# Mutating an antibody Fv against a cupin domain protein

The target is a cupin type-2 domain-containing protein from Acidobacteriota.

Target sequence: MRREGHWLKDGRISETLVKYSDFRIVLILMQAGTLMQEHKADARISIHGLSGRLMVQLPEKTVELSAGDLLVLEKCLPHDVKAVEDSAFLLSISWPHGDGQEA

Starting Fv, with heavy (HC) and light (LC) chains each numbered sequentially: VH: QVQLVQSGAEVKKPGSSVKVSCKASGGSSTSDRSVVSWVRQAPGQGLEWMGGIDMINLGENYAQKFQGRVTITADESTSTAYMELSSLRSEDTAVYYCAREYFEEKTIVWGQGTTVTVSS VL: DIQMTQSPSSVSTSVGDRVTITCRASQDVYNVLAWYQQKPGKAPKLLIYDATSLQSGVPSRFSGSGSGTDFTLTISTLQPEDFATYYCQQLLNFPYTFGGGTKVDIK

Computed backbone of the complex, before any changes:
């Protein structure tokens, strides 16, 4: 079965809803069985489930996300996201760097 | 509709500095949410991102290659960004572009380019 | 830094041909990718914003596709004015890196 690489990514649509130079909110749609492999970012991120069901694989555990669930990840924490069924979620990304109020 | 107008061509000696301006005009007024990037292109070469500045919070970021030699600033009241490159060498001979990404308009506007020639 | 790998580096082709240019990001850039056309002596011209959004005034023979790490610019039926160099750029995070460019030349 030849579904590796490009084909798994073809099961995903991304749309950026919010843009600032240091912040994004991205809507992601994933077909059932789609895998977003080994992500880590030098950023604070959150995953907010909108529909369907996701499995987020972390180094020490796996977390299930359904509609309404929110997962916030440590900077640079590796993670995979798998859609167990057709799913939608919001990904918020912040690159904290010179946060004016805290600096 | 928005236009970026850059300052004119410059001929410089090695070891000196150059400062290029980039002014936004036209359109429905200057949009608040934007980032200005500075991009150079040496003769026969590709596009090389040097650095940029957020026109709202004035946060700046530089490509590692240029860290310490480039300074990017902005005057939001005049919608103008500036790039200064110091310690010029012959390999800095290039066309220098500004490009401004307008987040709400979902577009990117380029200046006409500024040729900087570094020769003895 | 996010590296952008663009291929091919050049292509020789004829008017009427379909041209496909690819760009691969070293990290996920979601849809935050632009495509540009540049002719000699001119500033780059934005063709496509956010991977698939065709800019006003750009002919419909240009299209963009992809998300994540793999992106494609397609010229469905090449015209004489389309001989130029094409670049991708990721705009997700600083530094906003470019692909190496693809020169489209007449055969």
């Amino acid at each position: 079965m030849r579904r590796e690489g490009h084909w798994l990514k073809d099961g995903r649509i991304s749309e950026t809803l919010v843009k600032y130079s240091d912040f994004r909110i991205v809507l992601i749609l994933m077909q059932a069985g789609t895998l977003m492999q080994e992500h880590k970012a030098d950023a604070r991120i959150s995953i907010h489930g909108l529909s369907g069901r996701l499995m987020v694989q972390l180094p020490e555990k796996t977390v299930e996300l359904s509609a309404g669930d929110l997962l916030v990840l440590e900077k640079c924490l590796p993670h995979d996201v798998k859609a167990v069924e057709d799913s939608a979620f919001l990904l918020s990304i912040s690159w904290p760097h010179g946060d004016g109020q805290e600096a | 509709q928005v236009q970026l107008v850059q300052s004119g061509a410059e001929v410089k000696k090695p070891g000196s500095s150059v400062k290029v301006s980039c002014k936004a005009s036209g359109g429905s007024s200057t949009s608040d949410r934007s980032v200005v990037s500075w991009v150079r292109q040496a003769p026969g070469q590709g596009l090389e991102w040097m650095g940029g500045i957020d026109m709202i919070n004035l946060g700046e970021n530089y490509a590692q290659k240029f860290q310490g030699r480039v300074t990017i600033t902005a005057d939001e009241s005049t919608s103008t960004a500036y790039m200064e490159l110091s310690s010029l060498r012959s390999e800095d001979t290039a066309v220098y572009y500004c490009a401004r990404e307008y987040f709400e308009e979902k577009t990117i506007v380029w200046g006409q380019g500024t040729t900087v020639t570094v020769s003895s | 830094d996010i590296q952008m790998t663009q291929s091919p580096s050049s292509v020789s082709t004829s008017v009427g041909d379909r041209v496909t240019i690819t760009c691969r990001a070293s990290q996920d850039v979601y849809n935050v990718l632009a495509w540009y056309q540049q002719k000699p002596g001119k500033a780059p011209k934005l063709l496509i914003y956010d991977a698939t959004s065709l800019q006003s005034g750009v002919p419909s023979r240009f299209s963009g596709s992809g998300s994540g790490t793999d992106f494609t610019l397609t010229i469905s039926t090449l015209q004489p004015e389309d001989f130029a160099t094409y670049y991708c750029q990721q705009l997700l995070n600083f530094p906003y890196t470019f692909g190496g460019g693809t020169k489209v030349d007449i055969k």

All structures and outcomes here are computed predictions, not measurements.

## LC Asp28Ile/Phe94Tyr

This variant ranks lower than the starting design, which remains the baseline. In CDR-L1, Asp28 forms a salt bridge with target Arg12, whereas Ile28 has no charge and rests against target Met36. In CDR-L3, Phe94 packs against target Ser21, which Tyr94 only grazes. LC Asn31 also loses contact with target Glu15 and the Thr16 backbone. The new hydrophobic contact apparently cannot cover these losses.

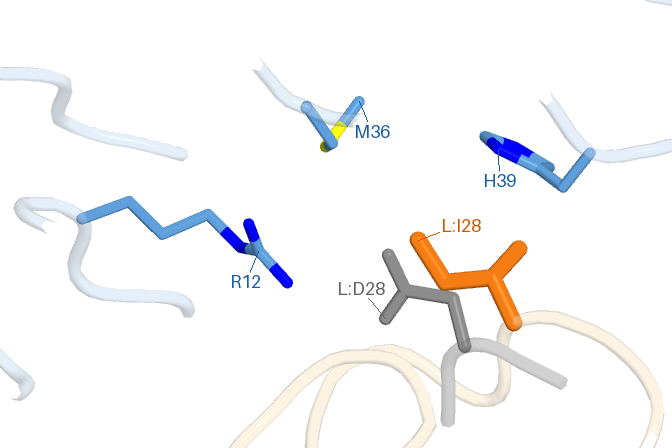
LC Asp28Ile near target Arg12, Met36 and His39, with the old side chain gray, the new one orange and target residues blue. Here and below, any dashes link polar atoms that lie close in one sampled model; the description keeps to bonds found in a majority of the models.

## LC Asn31Arg/Asp50Lys

The result is a far poorer predicted binder, with no reliable placement on the target. In the baseline, Asn31 hydrogen-bonds to a target strand at Ser14 and Thr16, and Asp50 in CDR-L2 pairs with target Lys19. Lys50 would face a like charge, while Arg31 may be too long for the close fit against the strand.

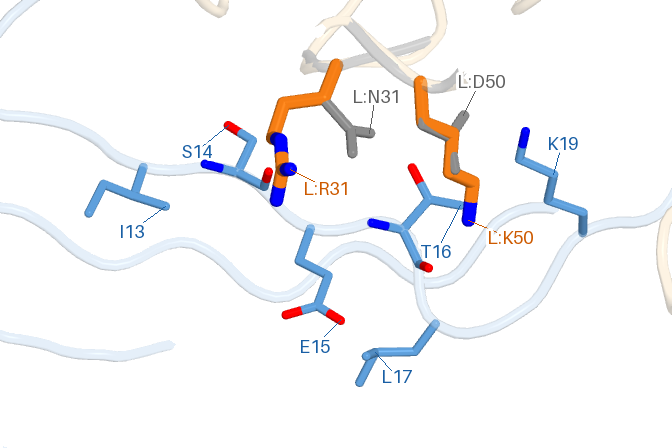
LC Asn31Arg/Asp50Lys laid onto the baseline pose, near target Ser14, Thr16 and Lys19.

## LC Asp28Tyr/Leu91Tyr

With these tyrosines, the design ranks far lower, and its binding mode is uncertain. Tyr28, like isoleucine before it, cannot form a salt bridge with target Arg12. LC Leu91 hydrogen-bonds to target Arg24 through its backbone. Tyrosine has the same backbone atoms, but its ring might push them out of position.

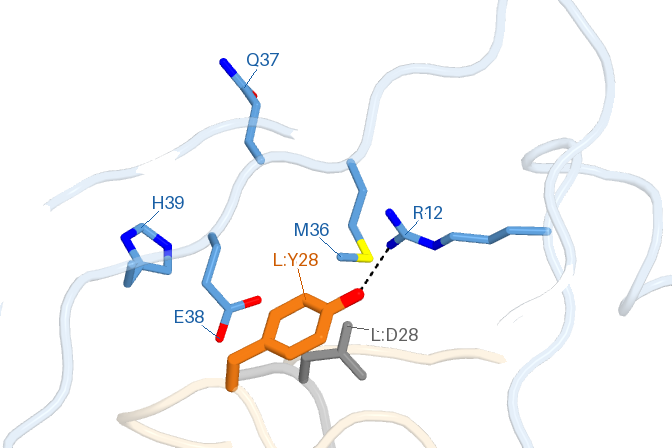
LC Asp28Tyr with target Arg12, Met36 and His39.

## HC Arg33Trp and LC Tyr96Gln

This pair is expected to give a much weaker binder, and no convincing complex emerges. Arg33 in CDR-H1 hydrogen-bonds to the backbone of target Lys19 and lies against Tyr20, a combination that rigid tryptophan may be unable to reproduce. LC Tyr96 only brushes target Ser21 and Arg24, though it could help support the neighboring loops.

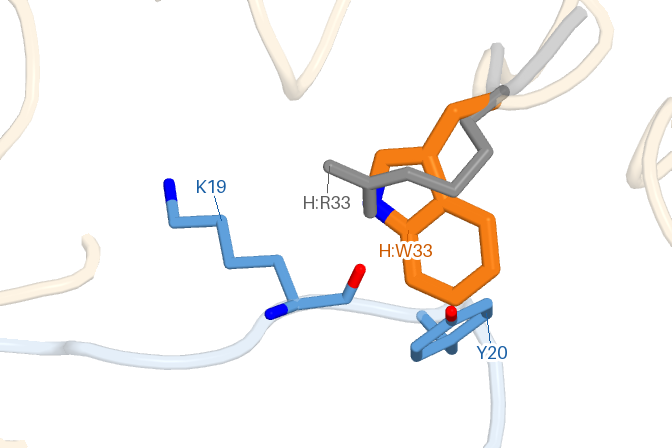
HC Arg33Trp overlaid on the baseline pose beside target Lys19 and Tyr20.

## HC Phe103His and LC Tyr30Gln

The variant ranks far below the baseline and has no dependable pose. Phe103 in CDR-H3 packs against target Lys19 and Tyr20, while Tyr30 in CDR-L1 covers a hydrophobic patch formed by target Val26, Ile28, Leu91 and Ile93. Both replacements are smaller and more polar, so they probably cover these surfaces less well.

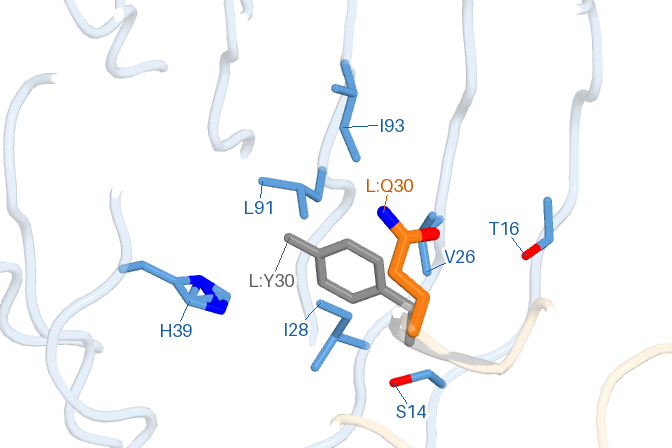
LC Tyr30Gln laid onto the baseline pose, by target Val26, Ile28, Leu91 and Ile93.

## HC Phe103Tyr and LC Asn31Tyr

These mutations make a much poorer predicted binder, without a trustworthy pose. Tyr103 keeps the ring that meets target Lys19 and Tyr20, but adds a hydroxyl that needs room and a partner. Tyr31 replaces a compact amide bonded to target Ser14 and Thr16 with a bulky ring. Either could disturb the fit.

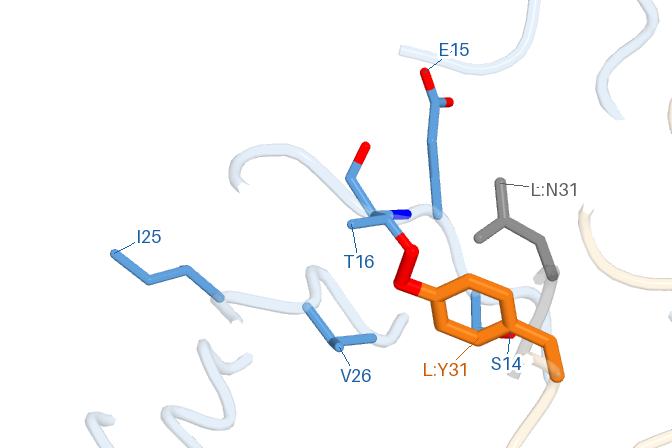
LC Asn31Tyr beside target Ser14, Glu15 and Thr16.

## LC Leu91Lys/Leu92Ile

This CDR-L3 variant ranks much lower and cannot be placed with confidence. Both original leucines hydrogen-bond to target Arg24 through their backbones, and Leu92 also packs against target Arg24 and Trp95. Lysine brings positive charge near the arginine, and isoleucine branches close to the backbone. Either might unsettle the loop shape those bonds need.

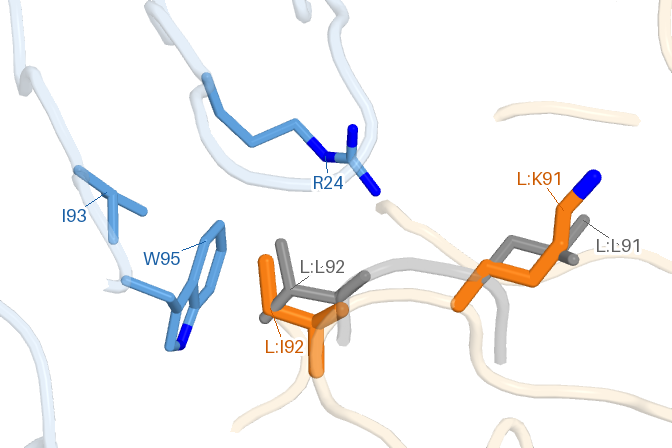
LC Leu91Lys/Leu92Ile overlaid on the baseline pose, with target Arg24, Ile93 and Trp95.

## LC Asn31Tyr/Leu92Ile

A far weaker binder is expected from this combination, whose pose is also unresolved. It alters both the hydrogen bonding to target Ser14 and Thr16 and the packing against target Arg24 and Trp95. Each mutation has already appeared in a low-ranking pair, but neither is tested alone, so their shares of the effect are unknown.

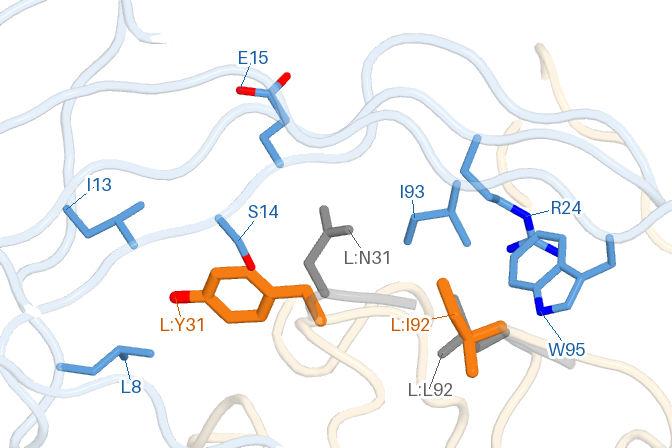
LC Asn31Tyr/Leu92Ile with target Ser14, Glu15, Arg24 and Trp95.

## HC Glu101Asp/Phe103Leu

The design ranks far lower, with no credible binding mode. Glu101 forms a salt bridge with target Lys19, and aspartate keeps the charge but has less reach. Leucine keeps the hydrophobicity of Phe103 but lacks its flat face for target Lys19 and Tyr20. Exact geometry seems to matter in CDR-H3, even when the general chemistry is preserved.

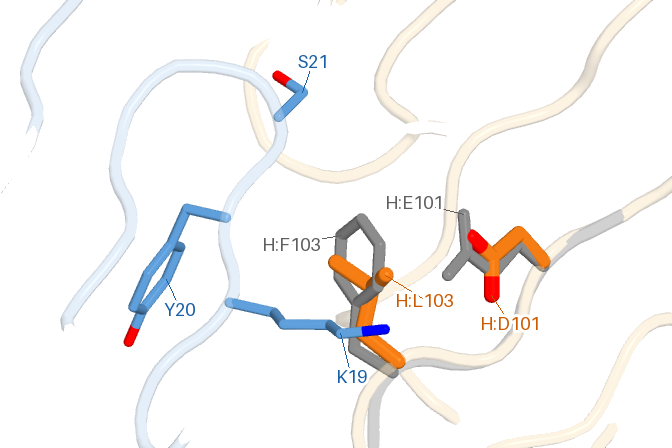
HC Glu101Asp/Phe103Leu laid onto the baseline pose near target Lys19, Tyr20 and Ser21.

## LC Asn31Glu/Asn93Phe

This variant ranks about level with the baseline and is not carried forward. Glu31 retains hydrogen bonds to target Ser14 and Thr16, suggesting that position 31 accepts another polar side chain of modest size. Phe93 packs against target Trp95, as Asn93 does, and also reaches target Ala41. The added contact brings no net predicted gain for the pair.

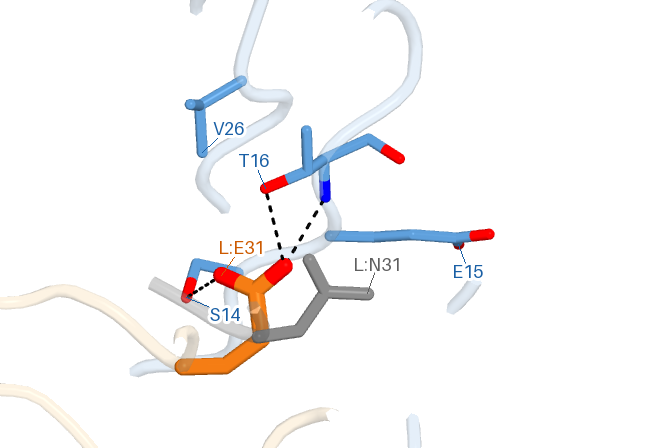
LC Asn31Glu beside target Ser14, Glu15, Thr16 and Val26.

## LC Val32Glu/Thr52Asp

The pair gives a better predicted binder and becomes the baseline. Val32 in CDR-L1 makes only glancing contact with target Thr16 and Lys19. Glu32 hydrogen-bonds to that threonine and forms salt bridges with target Lys19 and Arg24. In CDR-L2, Thr52 has no consistent partner, whereas Asp52 pairs with target Arg3.

Contacts around target Lys19 rearrange: it gains a hydrogen bond with the LC Leu91 backbone, but loses its hydrogen bond with LC Tyr49 and its salt bridge with LC Asp50. The benefit plausibly comes from placing acids at underused positions facing basic residues.

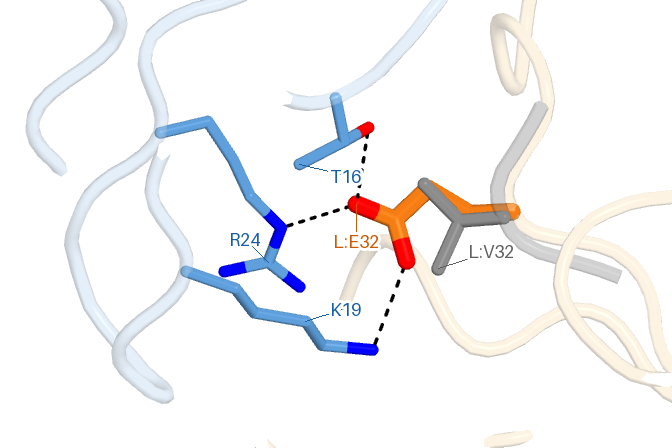
LC Val32Glu among target Thr16, Lys19 and Arg24.

## HC Leu58Gly/Gly59Thr

This CDR-H2 variant ranks higher, and both mutations join LC Glu32 and Asp52 in the baseline. Position 58 has no lasting target contact as either leucine or glycine. Gly59 has none either, but Thr59 packs against His97 in a target loop. That contact may explain the gain, although the flexibility of Gly58 could also help the binder's loop settle.

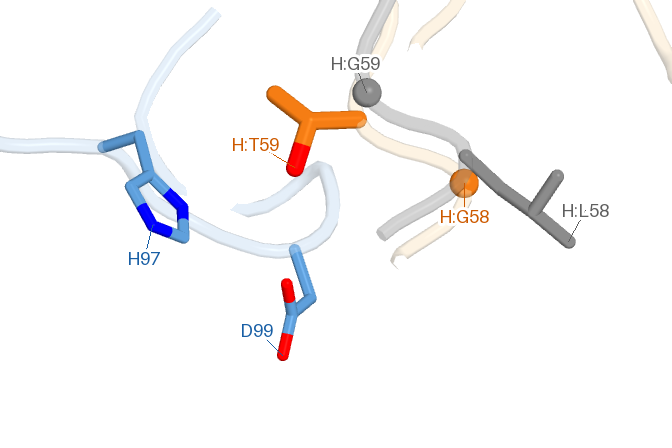
HC Leu58Gly/Gly59Thr near target His97 and Asp99.

## HC Asp54Ser and LC Tyr30Asp

Predicted binding is far weaker than for the new baseline, and no reliable pose is found. Asp54 in CDR-H2 hydrogen-bonds to target Ser21, a bond that the shorter serine may not maintain. Asp30 removes the ring covering target Val26, Ile28, Leu91 and Ile93 and puts a charge there, where burying it would probably be costly.

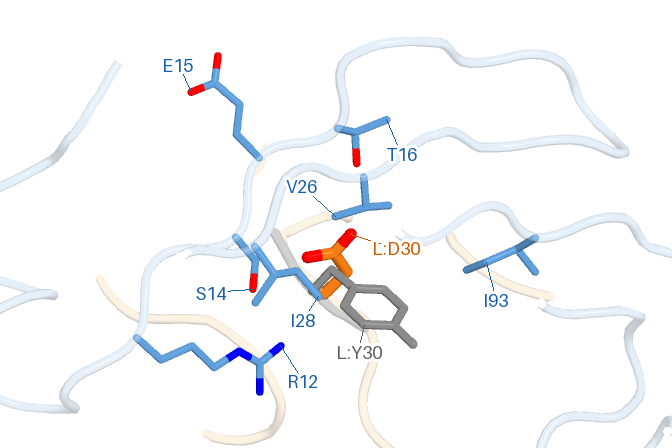
LC Tyr30Asp overlaid on the baseline pose, by target Ser14, Val26, Ile28 and Ile93.

## HC Arg33Asp and LC Tyr30Ser

This variant is a much poorer predicted binder, and its pose shifts. Asp33 loses the hydrogen bond to the target Lys19 backbone and scarcely reaches Tyr20. Ser30 hydrogen-bonds to target Thr16, but keeps only Val26 from the hydrophobic patch.

LC Tyr49 and Asp50 regain their bonds to target Lys19, and LC Gln27 meets target His39. Meanwhile, LC Asn31 and Leu91 lose hydrogen bonds to target Thr16 and Lys19, respectively. The new contacts seem a poor substitute for those of the large side chains.

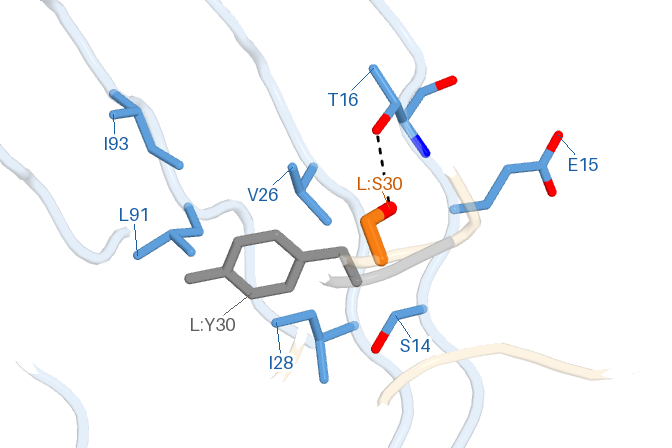
LC Tyr30Ser with target Thr16, Val26, Ile28, Leu91 and Ile93.

## LC Glu32Arg/Asp52Pro

The design falls far down the ranking, and its placement becomes uncertain. Arg32 puts a positive charge where glutamate bridges target Lys19 and Arg24, so repulsion is likely. Pro52 cannot form the salt bridge with target Arg3 and may also distort CDR-L2.

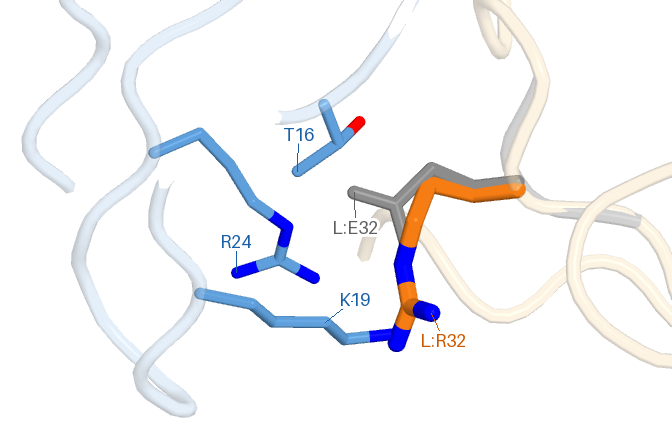
LC Glu32Arg laid onto the baseline pose among target Thr16, Lys19 and Arg24.

## HC Gly58Leu and LC Asp52Thr

Restoring these starting residues is expected to give a weaker binder, so the baseline stands. Thr52 gives up the salt bridge with target Arg3 and only skims target His6. Leu58, like glycine, has no steady target contact. LC Tyr30 also loses packing with target Ser14, and LC Glu32 with target Thr16 and Arg24. Because LC Glu32 and HC Thr59 are still present, the drop suggests that LC Asp52, HC Gly58 or both contribute.

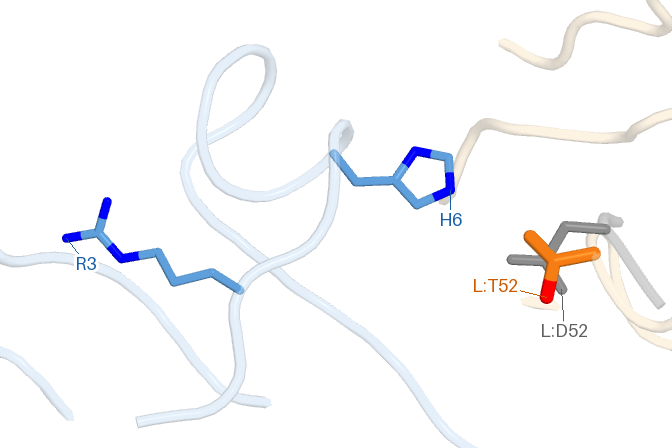
LC Asp52Thr near target Arg3 and His6.

## The resulting design

The best design carries HC Leu58Gly/Gly59Thr and LC Val32Glu/Thr52Asp. It ranks far higher than the starting Fv, with moderate confidence in its predicted interface.

Final sequence: VH: QVQLVQSGAEVKKPGSSVKVSCKASGGSSTSDRSVVSWVRQAPGQGLEWMGGIDMINGTENYAQKFQGRVTITADESTSTAYMELSSLRSEDTAVYYCAREYFEEKTIVWGQGTTVTVSS VL: DIQMTQSPSSVSTSVGDRVTITCRASQDVYNELAWYQQKPGKAPKLLIYDADSLQSGVPSRFSGSGSGTDFTLTISTLQPEDFATYYCQQLLNFPYTFGGGTKVDIK

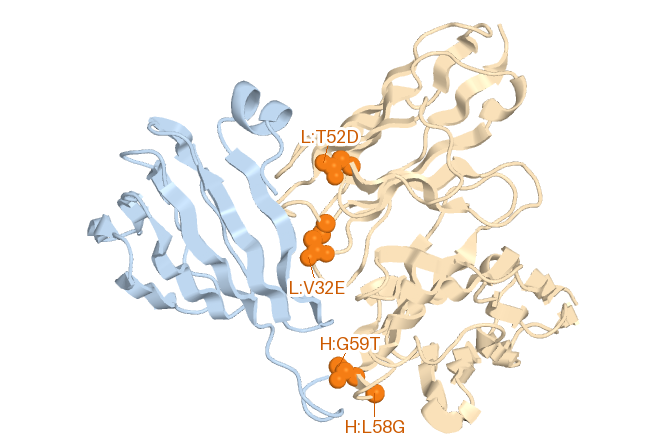
The whole final complex, with the target pale blue, the binder pale orange and side chains that differ from the start as orange spheres.

## What this target wants from a binder

The predictions favor acidic side chains facing the target's basic residues: LC Glu32 at Lys19 and Arg24, LC Asp52 at Arg3, LC Asp28 at Arg12, and HC Glu101 at Lys19. They also favor aromatic packing, with LC Tyr30 on the target's Val26, Ile28, Leu91 and Ile93 patch and HC Phe103 against target Lys19 and Tyr20.

Around these, the preferred designs keep the long HC Arg33 at the target Lys19 backbone, HC Asp54 at target Ser21, and asparagine or glutamate at LC 31 beside target Thr16. LC Leu91 and Leu92 supply backbone hydrogen bonds to target Arg24, and HC Thr59, next to Gly58, extends the interface to target His97.

The predictions disfavor positive charges near target Lys19 and Arg24, smaller polar replacements for LC Tyr30, bulky residues at LC 31, and even conservative swaps in the contacting residues of CDR-H3 and at LC Leu92. Since every variant changes a pair of residues, these single-position preferences remain inferences. The predicted gains come from mutating positions that make little or no contact, while leaving the well-engaged residues in place.